Tuning an antibody against 3-oxoadipate enol-lactonase/4-carboxymuconolactone decarboxylase

The target was 3-oxoadipate enol-lactonase/4-carboxymuconolactone decarboxylase from Actinomycetota, or possibly one domain of it.

Target sequence: MTRPDGEGLTDQERYDQGMTVRREVLSDAHVDRAIAGTTPLTADFQDFITRVAWGDVWSRPGLDRRSRSVAVLTALIALEHHEELAMHLRAALRNGLTVDEVREVILQSAVYCGVPAANTAFRIAAEVYADAP

Starting antibody Fv, numbered sequentially along each chain: VH: QVQLVQSGAEVKKPGASVKVSCKASGYTFTDYVLHWVRQAPGQGLEWMGRINPKSGDTKYAPRLQDRVTMTRDTSTSTVYMELSSLRSEDTAVYYCARIQRLDVNPEAYWGQGTTVTVSS VL: DVVMTQSPLSLPVTLGQPASISCKSSQSLDKGYDEYPLNWFQQRPGQSPRRLIYEASARASGVPDRFSGSGSGTDFTLKISRVEAEDVGVYYCMQLLKLPYTFGQGTRLEIK

The predicted pose of the binder on its target:
């Protein structure tokens, strides 16, 4: 791991950095509900998500958050993870995509993921964006 | 920095119409839906409708849909609410408000309110 | 229309004591996708409303942490952990799920 001062991050420091990024991308409201819904069964997985997905991947400087959102939306459309798609459709706006740009991402996905997957993605996007201009 | 500045107080007779303006500043006007909400003296808040300033699309409360018209002028970043066939029960403070359902921008902004008095 | 019913409508509270306001909707506000389009607004005497809570439980920017929201489905609550003199006013819940959007009747908070 490369750092400006040469010091390594502890697991707690990575968690704290990951939580900051998670809140910026998904919102405070979403994260607060996820924390409130954490149980003994799920606690280690929530810790893993925060440290690894948010602290190690989303935090990396090599790709901006807009481009990371495009990649995530496309993967979720292809794999038909519809609840996560709805979550990341909201996150895409926080990451600087416009509704028009999301429409283009879904149109692009029809070519490579198939029309049925794109049709479902448009239905979900219409519900998520119902009152957005 | 975001501001919604409304037109001044109006006194009208029953049967007349009123048109209230709301000028937006400090943000990209076409990116946010604007609502109109009124409050009769000593009463609660009543949602009247909203306008999508990008497309001009409107949705009105069914109770008012026959009498209310909302428009916008994107060149002046201004929305308008016109209420026709005024009655004494339309006496209220009329607010424009930027309220978003999505938490992309969690802030809500309200205009200062416009008092409309309908009396003989 | 979704009817929003607040209780109590009048809430006298001693300074420094907690306050709790209930808001019940005639239909579930659970849209799915972890979204609860339920807002709480405060209107101080002579002022325009301001948003305190969005998404049922998230505090708007600049809102003191003594304000908290909770609830899901049809049953929502606004709590003030320690009432201060500046909290006097009327509190409204508002649903943003189904047109027409609707407010609760309002709860007047007063210091006794």
């Amino acid at each position: 791991m490369t750092r400006p001062d040469g010091e390594g991050l502890t697991d707690q420091e990575r968690y704290d950095q990951g939580m900051t990024v998670r809140r910026e991308v998904l919102s405070d409201a979403h994260v607060d509900r996820a924390i409130a819904g954490t149980t003994p069964l799920t606690a280690d997985f929530q810790d893993f998500i925060t440290r690894v997905a948010w602290g190690d991947v989303w935090s990396r400087p090599g790709l901006d958050r807009r481009s990371r959102s495009v990649a995530v939306l496309t993967a979720l459309i292809a794999l038909e993870h519809h609840e996560e798609l709805a979550m990341h459709l909201r996150a895409a706006l926080r990451n600087g995509l416009t509704v028009d740009e999301v429409r283009e991402v879904i149109l692009q996905s029809a070519v490579y993921c198939g029309v049925p997957a794109a049709n479902t993605a448009f239905r979900i996007a219409a519900e998520v964006y119902a009152d957005a201009p | 920095q975001v501001q919604l500045v409304q037109s001044g107080a109006e006194v009208k007779k029953p049967g007349a119409s009123v048109k209230v303006s709301c000028k937006a500043s400090g943000y990209t006007f076409t990116d946010y839906v604007l609502h109109w909400v009124r409050q009769a003296p000593g009463q609660g808040l009543e949602w009247m409708g909203r306008i999508n300033p990008k497309s001009g699309d409107t949705k009105y409360a069914p109770r008012l849909q026959d009498r209310v018209t909302m428009t916008r002028d994107t060149s002046t970043s201004t929305v308008y609410m016109e209420l026709s066939s005024l009655r004494s029960e339309d006496t209220a403070v009329y607010y424009c408000a930027r309220i978003q359902r999505l938490d992309v921008n969690p802030e809500a902004y309200w205009g200062q309110g416009t008092t409309v008095t309908v009396s003989s | 229309d979704v009817v929003m019913t607040q209780s109590p409508l009048s809430l006298p509270v001693t300074l420094g004591q907690p306050a709790s306001i209930s808001c019940k909707s005639s239909q579930s506000l659970d849209k799915g996708y972890d979204e609860y389009p339920l807002n709480w607004f405060q209107q101080r005497p002579g002022q325009s409303p301001r948003r305190l809570i969005y998404e049922a439980s998230a505090r708007a920017s600049g809102v003191p942490d003594r304000f908290s929201g909770s609830g899901s489905g049809t049953d929502f609550t606004l709590k003030i952990s320690r009432v201060e003199a500046e909290d006097v006013g009327v509190y409204y819940c508002m649903q943003l799920l189904k047109l027409p959007y609707t407010f609760g009747q309002g709860t007047r908070l007063e210091i006794k």

Nothing was measured in a lab, so every structure and effect described here is a computer prediction.

The first mutant combined D to L at heavy position 31, Y to R at light 36 and Y to V at light 54. Light Y36 had rested against target R33, while heavy D31 and light Y54 only grazed target P133 and A29, respectively. Predicted binding versus the running best, then the starting design: far weaker. The mutant could not be placed reliably on the target. An arginine facing target R33 may have been repelled, though the other replacements could have contributed.

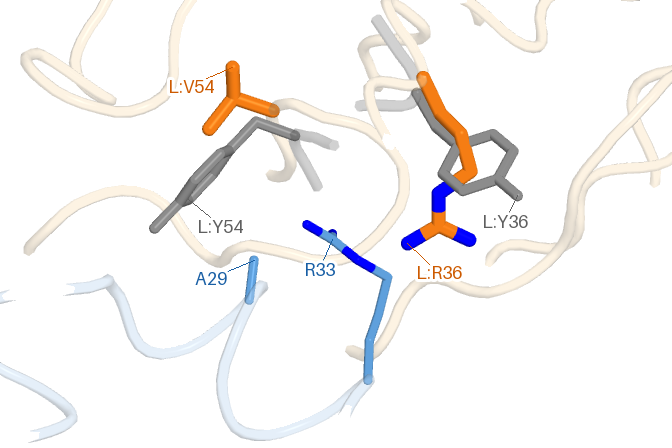
Y to R at light 36 and Y to V at light 54 near target A29 and R33, with old side chains gray, new ones orange and target residues blue. The close-ups each come from a single predicted structure, whose polar contacts are dashed; the text goes by what most predictions agree on, which may be fewer bonds.

Next came Y to L at heavy 32, which had brushed target P133, and Y to E at light 36, which had leaned on target R33. Here was the deal with this mutant: it was predicted to bind worse. No dependable binding arrangement emerged. Glutamate might seem a natural partner for arginine, but the flat tyrosine ring may have offered a surface that opposite charge could not replace.

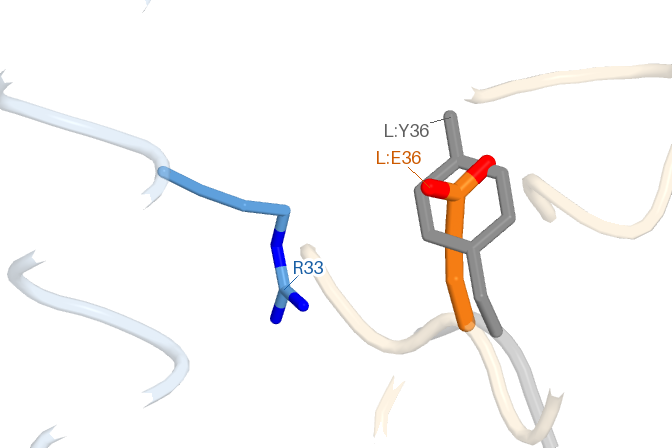
Y to E at light 36, beside target R33.

The third mutant carried Q to Y at heavy 100 and D to S at light 34. The glutamine had skimmed target D131, and the aspartate had held target R33 through packing, a salt bridge and a backbone hydrogen bond. It seemed from the prediction that this mutant bound less strongly than the running best. Its placement was uncertain, but neutral serine cannot form a salt bridge, which was a plausible cost.

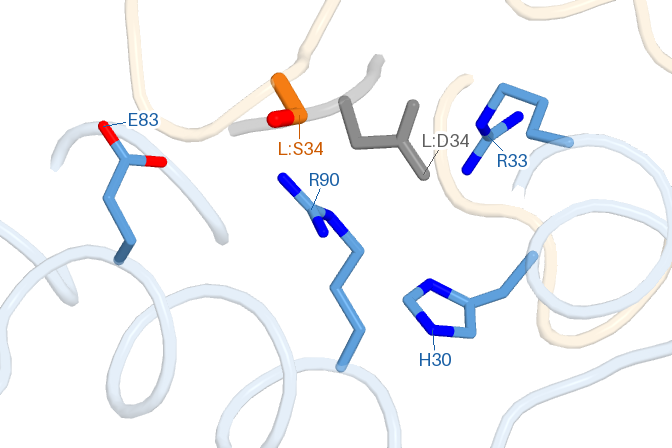
D to S at light 34, with target H30, R33, E83 and R90.

D to T at heavy 31 was then paired with S to H at light 57. The old residues had made only glancing contact with target P133 and R33, respectively. Looking at this pair, the computed binding verdict was unfavorable. No trustworthy complex resulted, and such faint original contacts did not explain the loss.

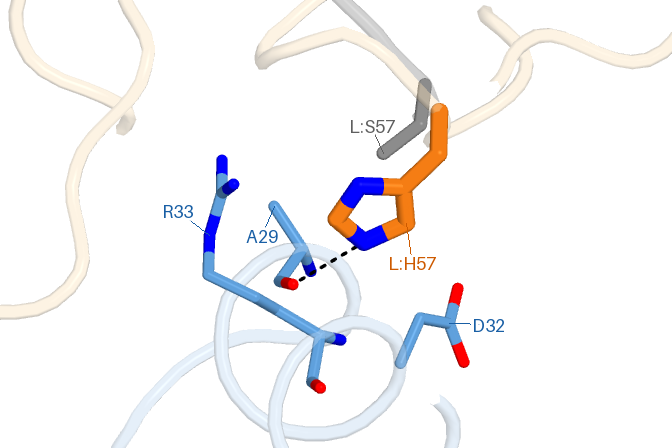
S to H at light 57, with target A29, D32 and R33.

The fifth mutant changed Y to L at light 33 and D to R at light 34. The tyrosine had lain against target E83, A86 and I124, next to the aspartate's salt bridge with target R33. Modelled binding versus the running best: far weaker. The new contacts could not be read with confidence. Reversing the charge beside target R33 probably hurt, and losing the ring may have added to the damage.

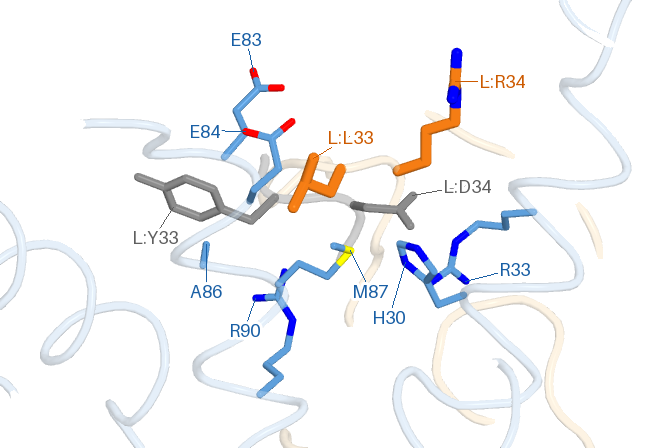
Y to L at light 33 and D to R at light 34, with target residues including R33, E83, A86 and R90.

Another mutant joined D to S at heavy 103 with Y to T at light 36. Heavy D103 had hydrogen bonded to target S27 and made a backbone hydrogen bond with target R94, while light Y36 had touched target R33. The story here was that predicted binding became much worse, with no reliable placement. Every mutant lacking light Y36 had now lost ground, although that replacement never came alone.

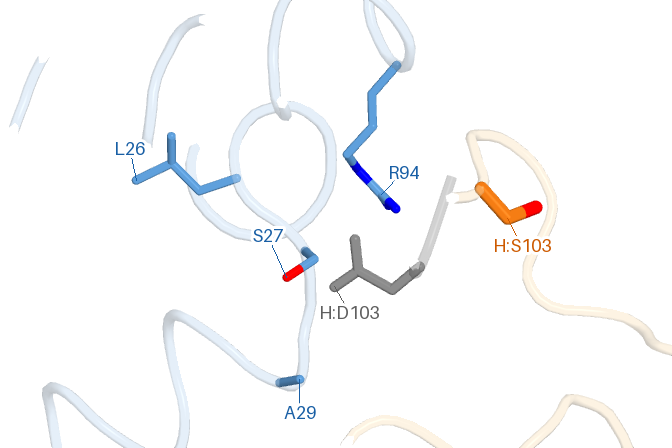
D to S at heavy 103, with target L26, S27, A29 and R94.

The seventh mutant brought Y to M at heavy 32, E to M at light 35 and L to K at light 99. Heavy Y32 had grazed target P133, light E35 had grazed target R90, and light L99 had no steady partner. In the prediction, this mutant appeared to bind more strongly than the running best, and all three replacements were carried forward.

Light K99 formed a salt bridge with target D131, light M35 settled against target E127 and V128, and heavy M32 still only brushed target P133. The gain likely came from the light chain, where a complementary charge and a flexible nonpolar side chain put underused positions to work, but neither was tested alone.

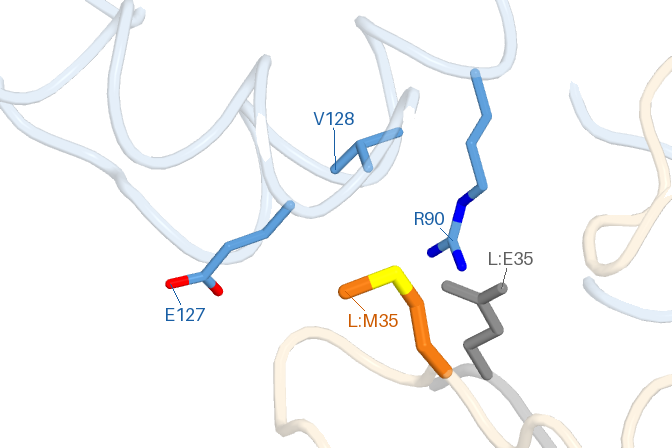
E to M at light 35, with target R90, E127 and V128.

On that background, D to S at heavy 103 was combined with A to I at light 58. The aspartate had hydrogen bonded to target S27, and the alanine had sat against target A29. For these replacements, the predicted binding verdict was strongly unfavorable. The complex was too uncertain to interpret. Serine at heavy 103 had now featured in two large losses, suggesting that the aspartate mattered, though isoleucine may also have crowded target A29.

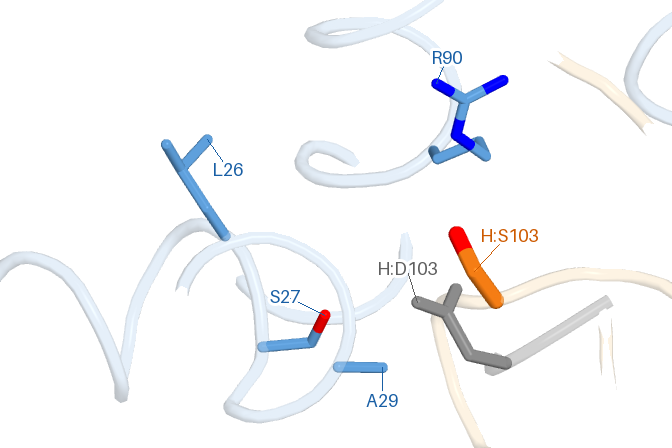
D to S at heavy 103, with target L26, S27, A29 and R90.

The ninth mutant changed P to L at light 37 and L to K at light 97. Neither old residue had consistently touched the target. Predicted binding versus the running best: stronger, so both replacements stayed. The new residues made no steady contact either, but heavy R101 now leaned on target D131, and light K31 gained a salt bridge with target E127. The effect may have been indirect, perhaps through a change in loop shape.

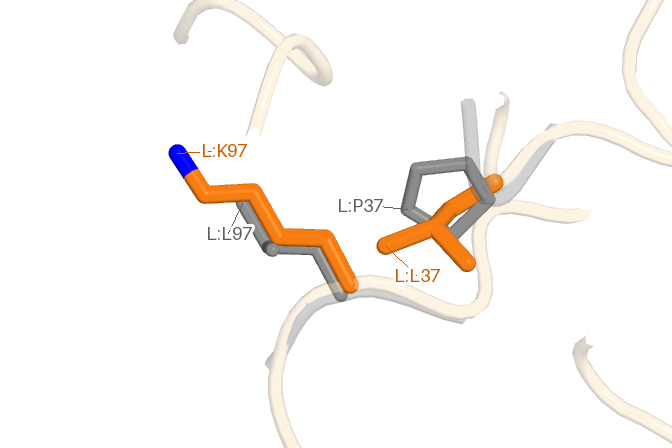
P to L at light 37 and L to K at light 97, with no target residue close enough to draw.

Then came D to L at light 30 and K to L at light 31. The aspartate had no regular target partner, while the lysine had packed against target E127 and formed a salt bridge with it. Here was the deal with the double leucine mutant: it was predicted to bind better, and it became the running best.

Light L31 lay against target E127 and V128, while light L30 made no steady contact. Heavy R101 gained a hydrogen bond to the backbone of target V128, and light D34 gained a backbone hydrogen bond with target R33 and a salt bridge with target R90. In exchange, heavy K54 lost its salt bridge to target D100, and light Y33 lost its contact with target H82 and backbone hydrogen bond with target E83. Leucine may have suited the nonpolar valine and let the antibody settle differently.

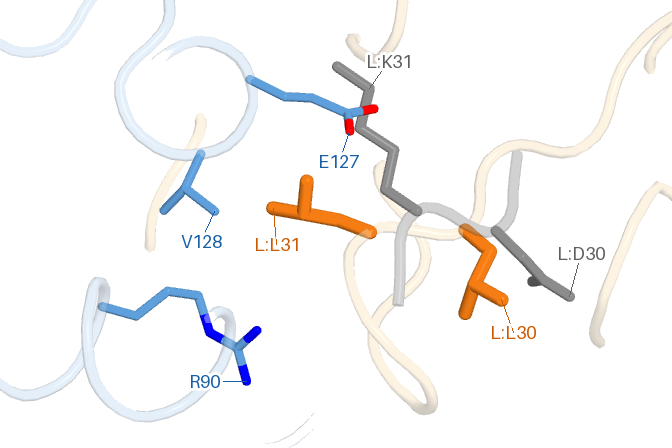
K to L at light 31 and D to L at light 30, with the old binder laid onto the new pose near target R90, E127 and V128.

The eleventh mutant carried R to V at heavy 101 and V to Y at heavy 104. The arginine had hydrogen bonded to the backbone of target E127, V128 and A130 and rested on target A130 and D131. Heavy V104 had touched target L93. This mutant seemed, as modelled, to bind less strongly than the running best. Heavy Y104 still met target L93, but heavy V101 kept only the packing against target D131. Valine's side chain cannot donate hydrogen bonds, which probably contributed.

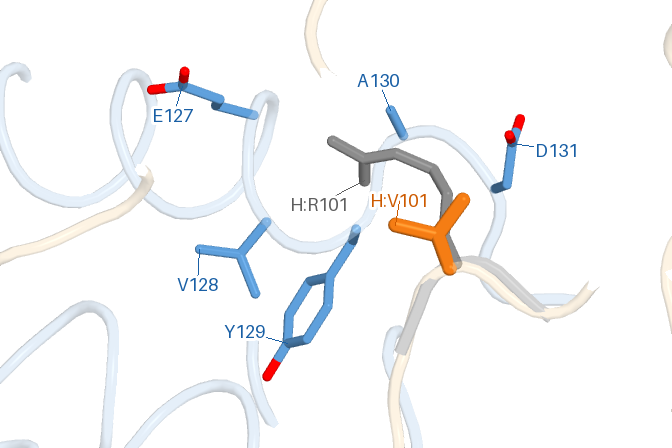
R to V at heavy 101, beside target E127 through D131.

R to F at heavy 101 was next paired with G to I at light 32. The arginine had bonded to the target backbone, and the glycine had scarcely reached target A86. Looking at this mutant, the computed binding verdict was very unfavorable. Heavy F101 lay against target V128 and D131 without hydrogen bonds, light I32 met target A86, and heavy D103 picked up contact with target S27. However, light D34 lost its hydrogen bonds with target H30 and R33, and light M35 left target R33. Added packing apparently could not offset the lost polar contacts, and replacing glycine may have strained the light loop.

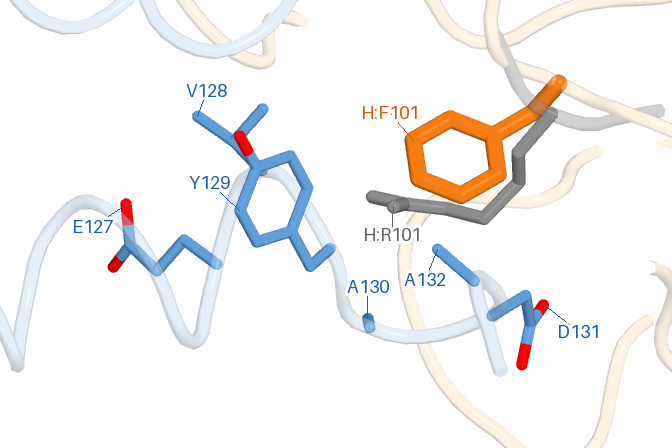
R to F at heavy 101, beside target E127 through A132.

The thirteenth mutant combined R to K at heavy 101 with D to S at light 34. The arginine had gripped the target backbone, and the aspartate had bonded with target H30, R33 and R90. Expected binding versus the running best: far weaker. Heavy K101 reached the target backbone only at A130. Light S34 kept the hydrogen bonds but lost the salt bridge with target R90, and nearby light contacts shifted around target H30 and R33. Lysine likely could not reproduce arginine's broad hydrogen bonding, though the missing salt bridge could have mattered as much.

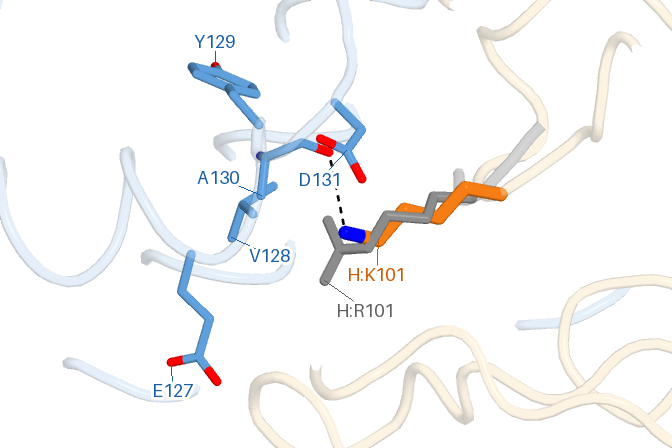
R to K at heavy 101, beside target E127 through D131.

Another mutant changed Y to F at both light 33 and light 101. Light Y33 had rested on target E83 and M87, and light Y101 had packed against and hydrogen bonded to target D131. The upshot was that it was predicted to bind worse. Light F33 met target H82, E83 and A86, but light F101 hardly reached target D131, and heavy V33 and R101 lost their packing there too. The hydroxyl of light Y101 may have helped hold that aspartate in place for its other partners.

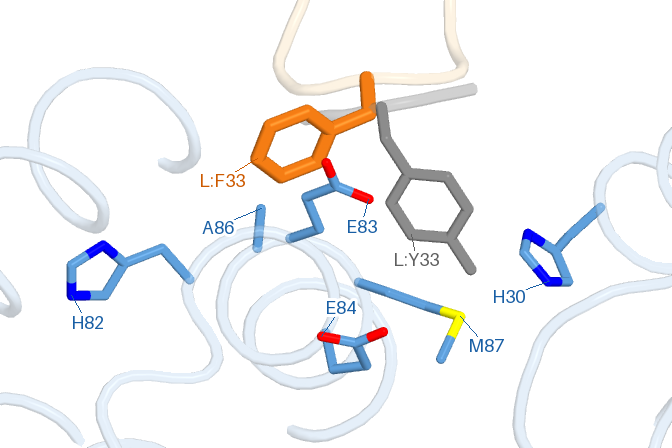
Y to F at light 33, with target residues including H82, E83, A86 and M87.

The same tyrosines, with the same contacts, were also changed Y to I at light 33 and Y to M at light 101. It seemed from the prediction that this mutant bound less strongly than the running best. Light I33 kept target E83 but lost target M87, and light M101 merely grazed target D131. The missing hydrogen bond was again a plausible cause, possibly alongside the reduced packing.

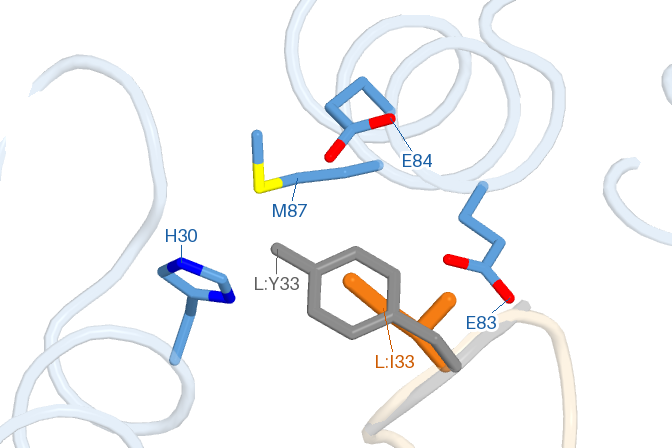
Y to I at light 33, with target H30, E83, E84 and M87.

The best design overall was the tenth mutant, carrying heavy M32 and light L30, L31, M35, L37, K97 and K99. It was predicted to bind far better than the start, with moderate confidence in the modelled interface.

Final sequence: VH: QVQLVQSGAEVKKPGASVKVSCKASGYTFTDMVLHWVRQAPGQGLEWMGRINPKSGDTKYAPRLQDRVTMTRDTSTSTVYMELSSLRSEDTAVYYCARIQRLDVNPEAYWGQGTTVTVSS VL: DVVMTQSPLSLPVTLGQPASISCKSSQSLLLGYDMYLLNWFQQRPGQSPRRLIYEASARASGVPDRFSGSGSGTDFTLKISRVEAEDVGVYYCMQLKKKPYTFGQGTRLEIK

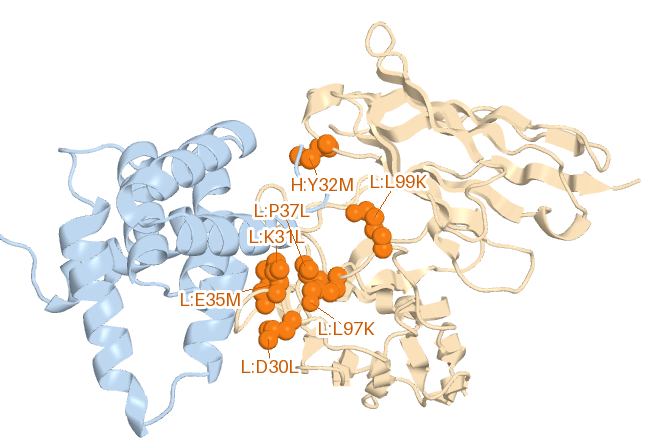
The whole final complex, with the target pale blue, the binder pale orange and side chains that differ from the start as orange spheres.

The predictions favored surrounding target D131 with positive charges and a hydrogen bond donor, supplied by heavy R50, light K99 and light Y101. They favored arginine at heavy 101 to bond with the neighboring target backbone. Nonpolar side chains suited target V128 (light L31 and heavy L102), target L93 (heavy V104) and the long side chains of target R33 and R90 (light M35 in the final complex). Charges were matched elsewhere too, with light D34 at target R90, light E55 at target R33 and, in the final complex, light K97 at target E127.

Because replacements always came in groups, the warnings apply to combinations. The predictions disfavored mutants that removed the acid at light 34 or heavy 103, replaced the tyrosines at light 33, 36 or 101, added bulk at light 32 or 58, or exchanged heavy R101, even for lysine.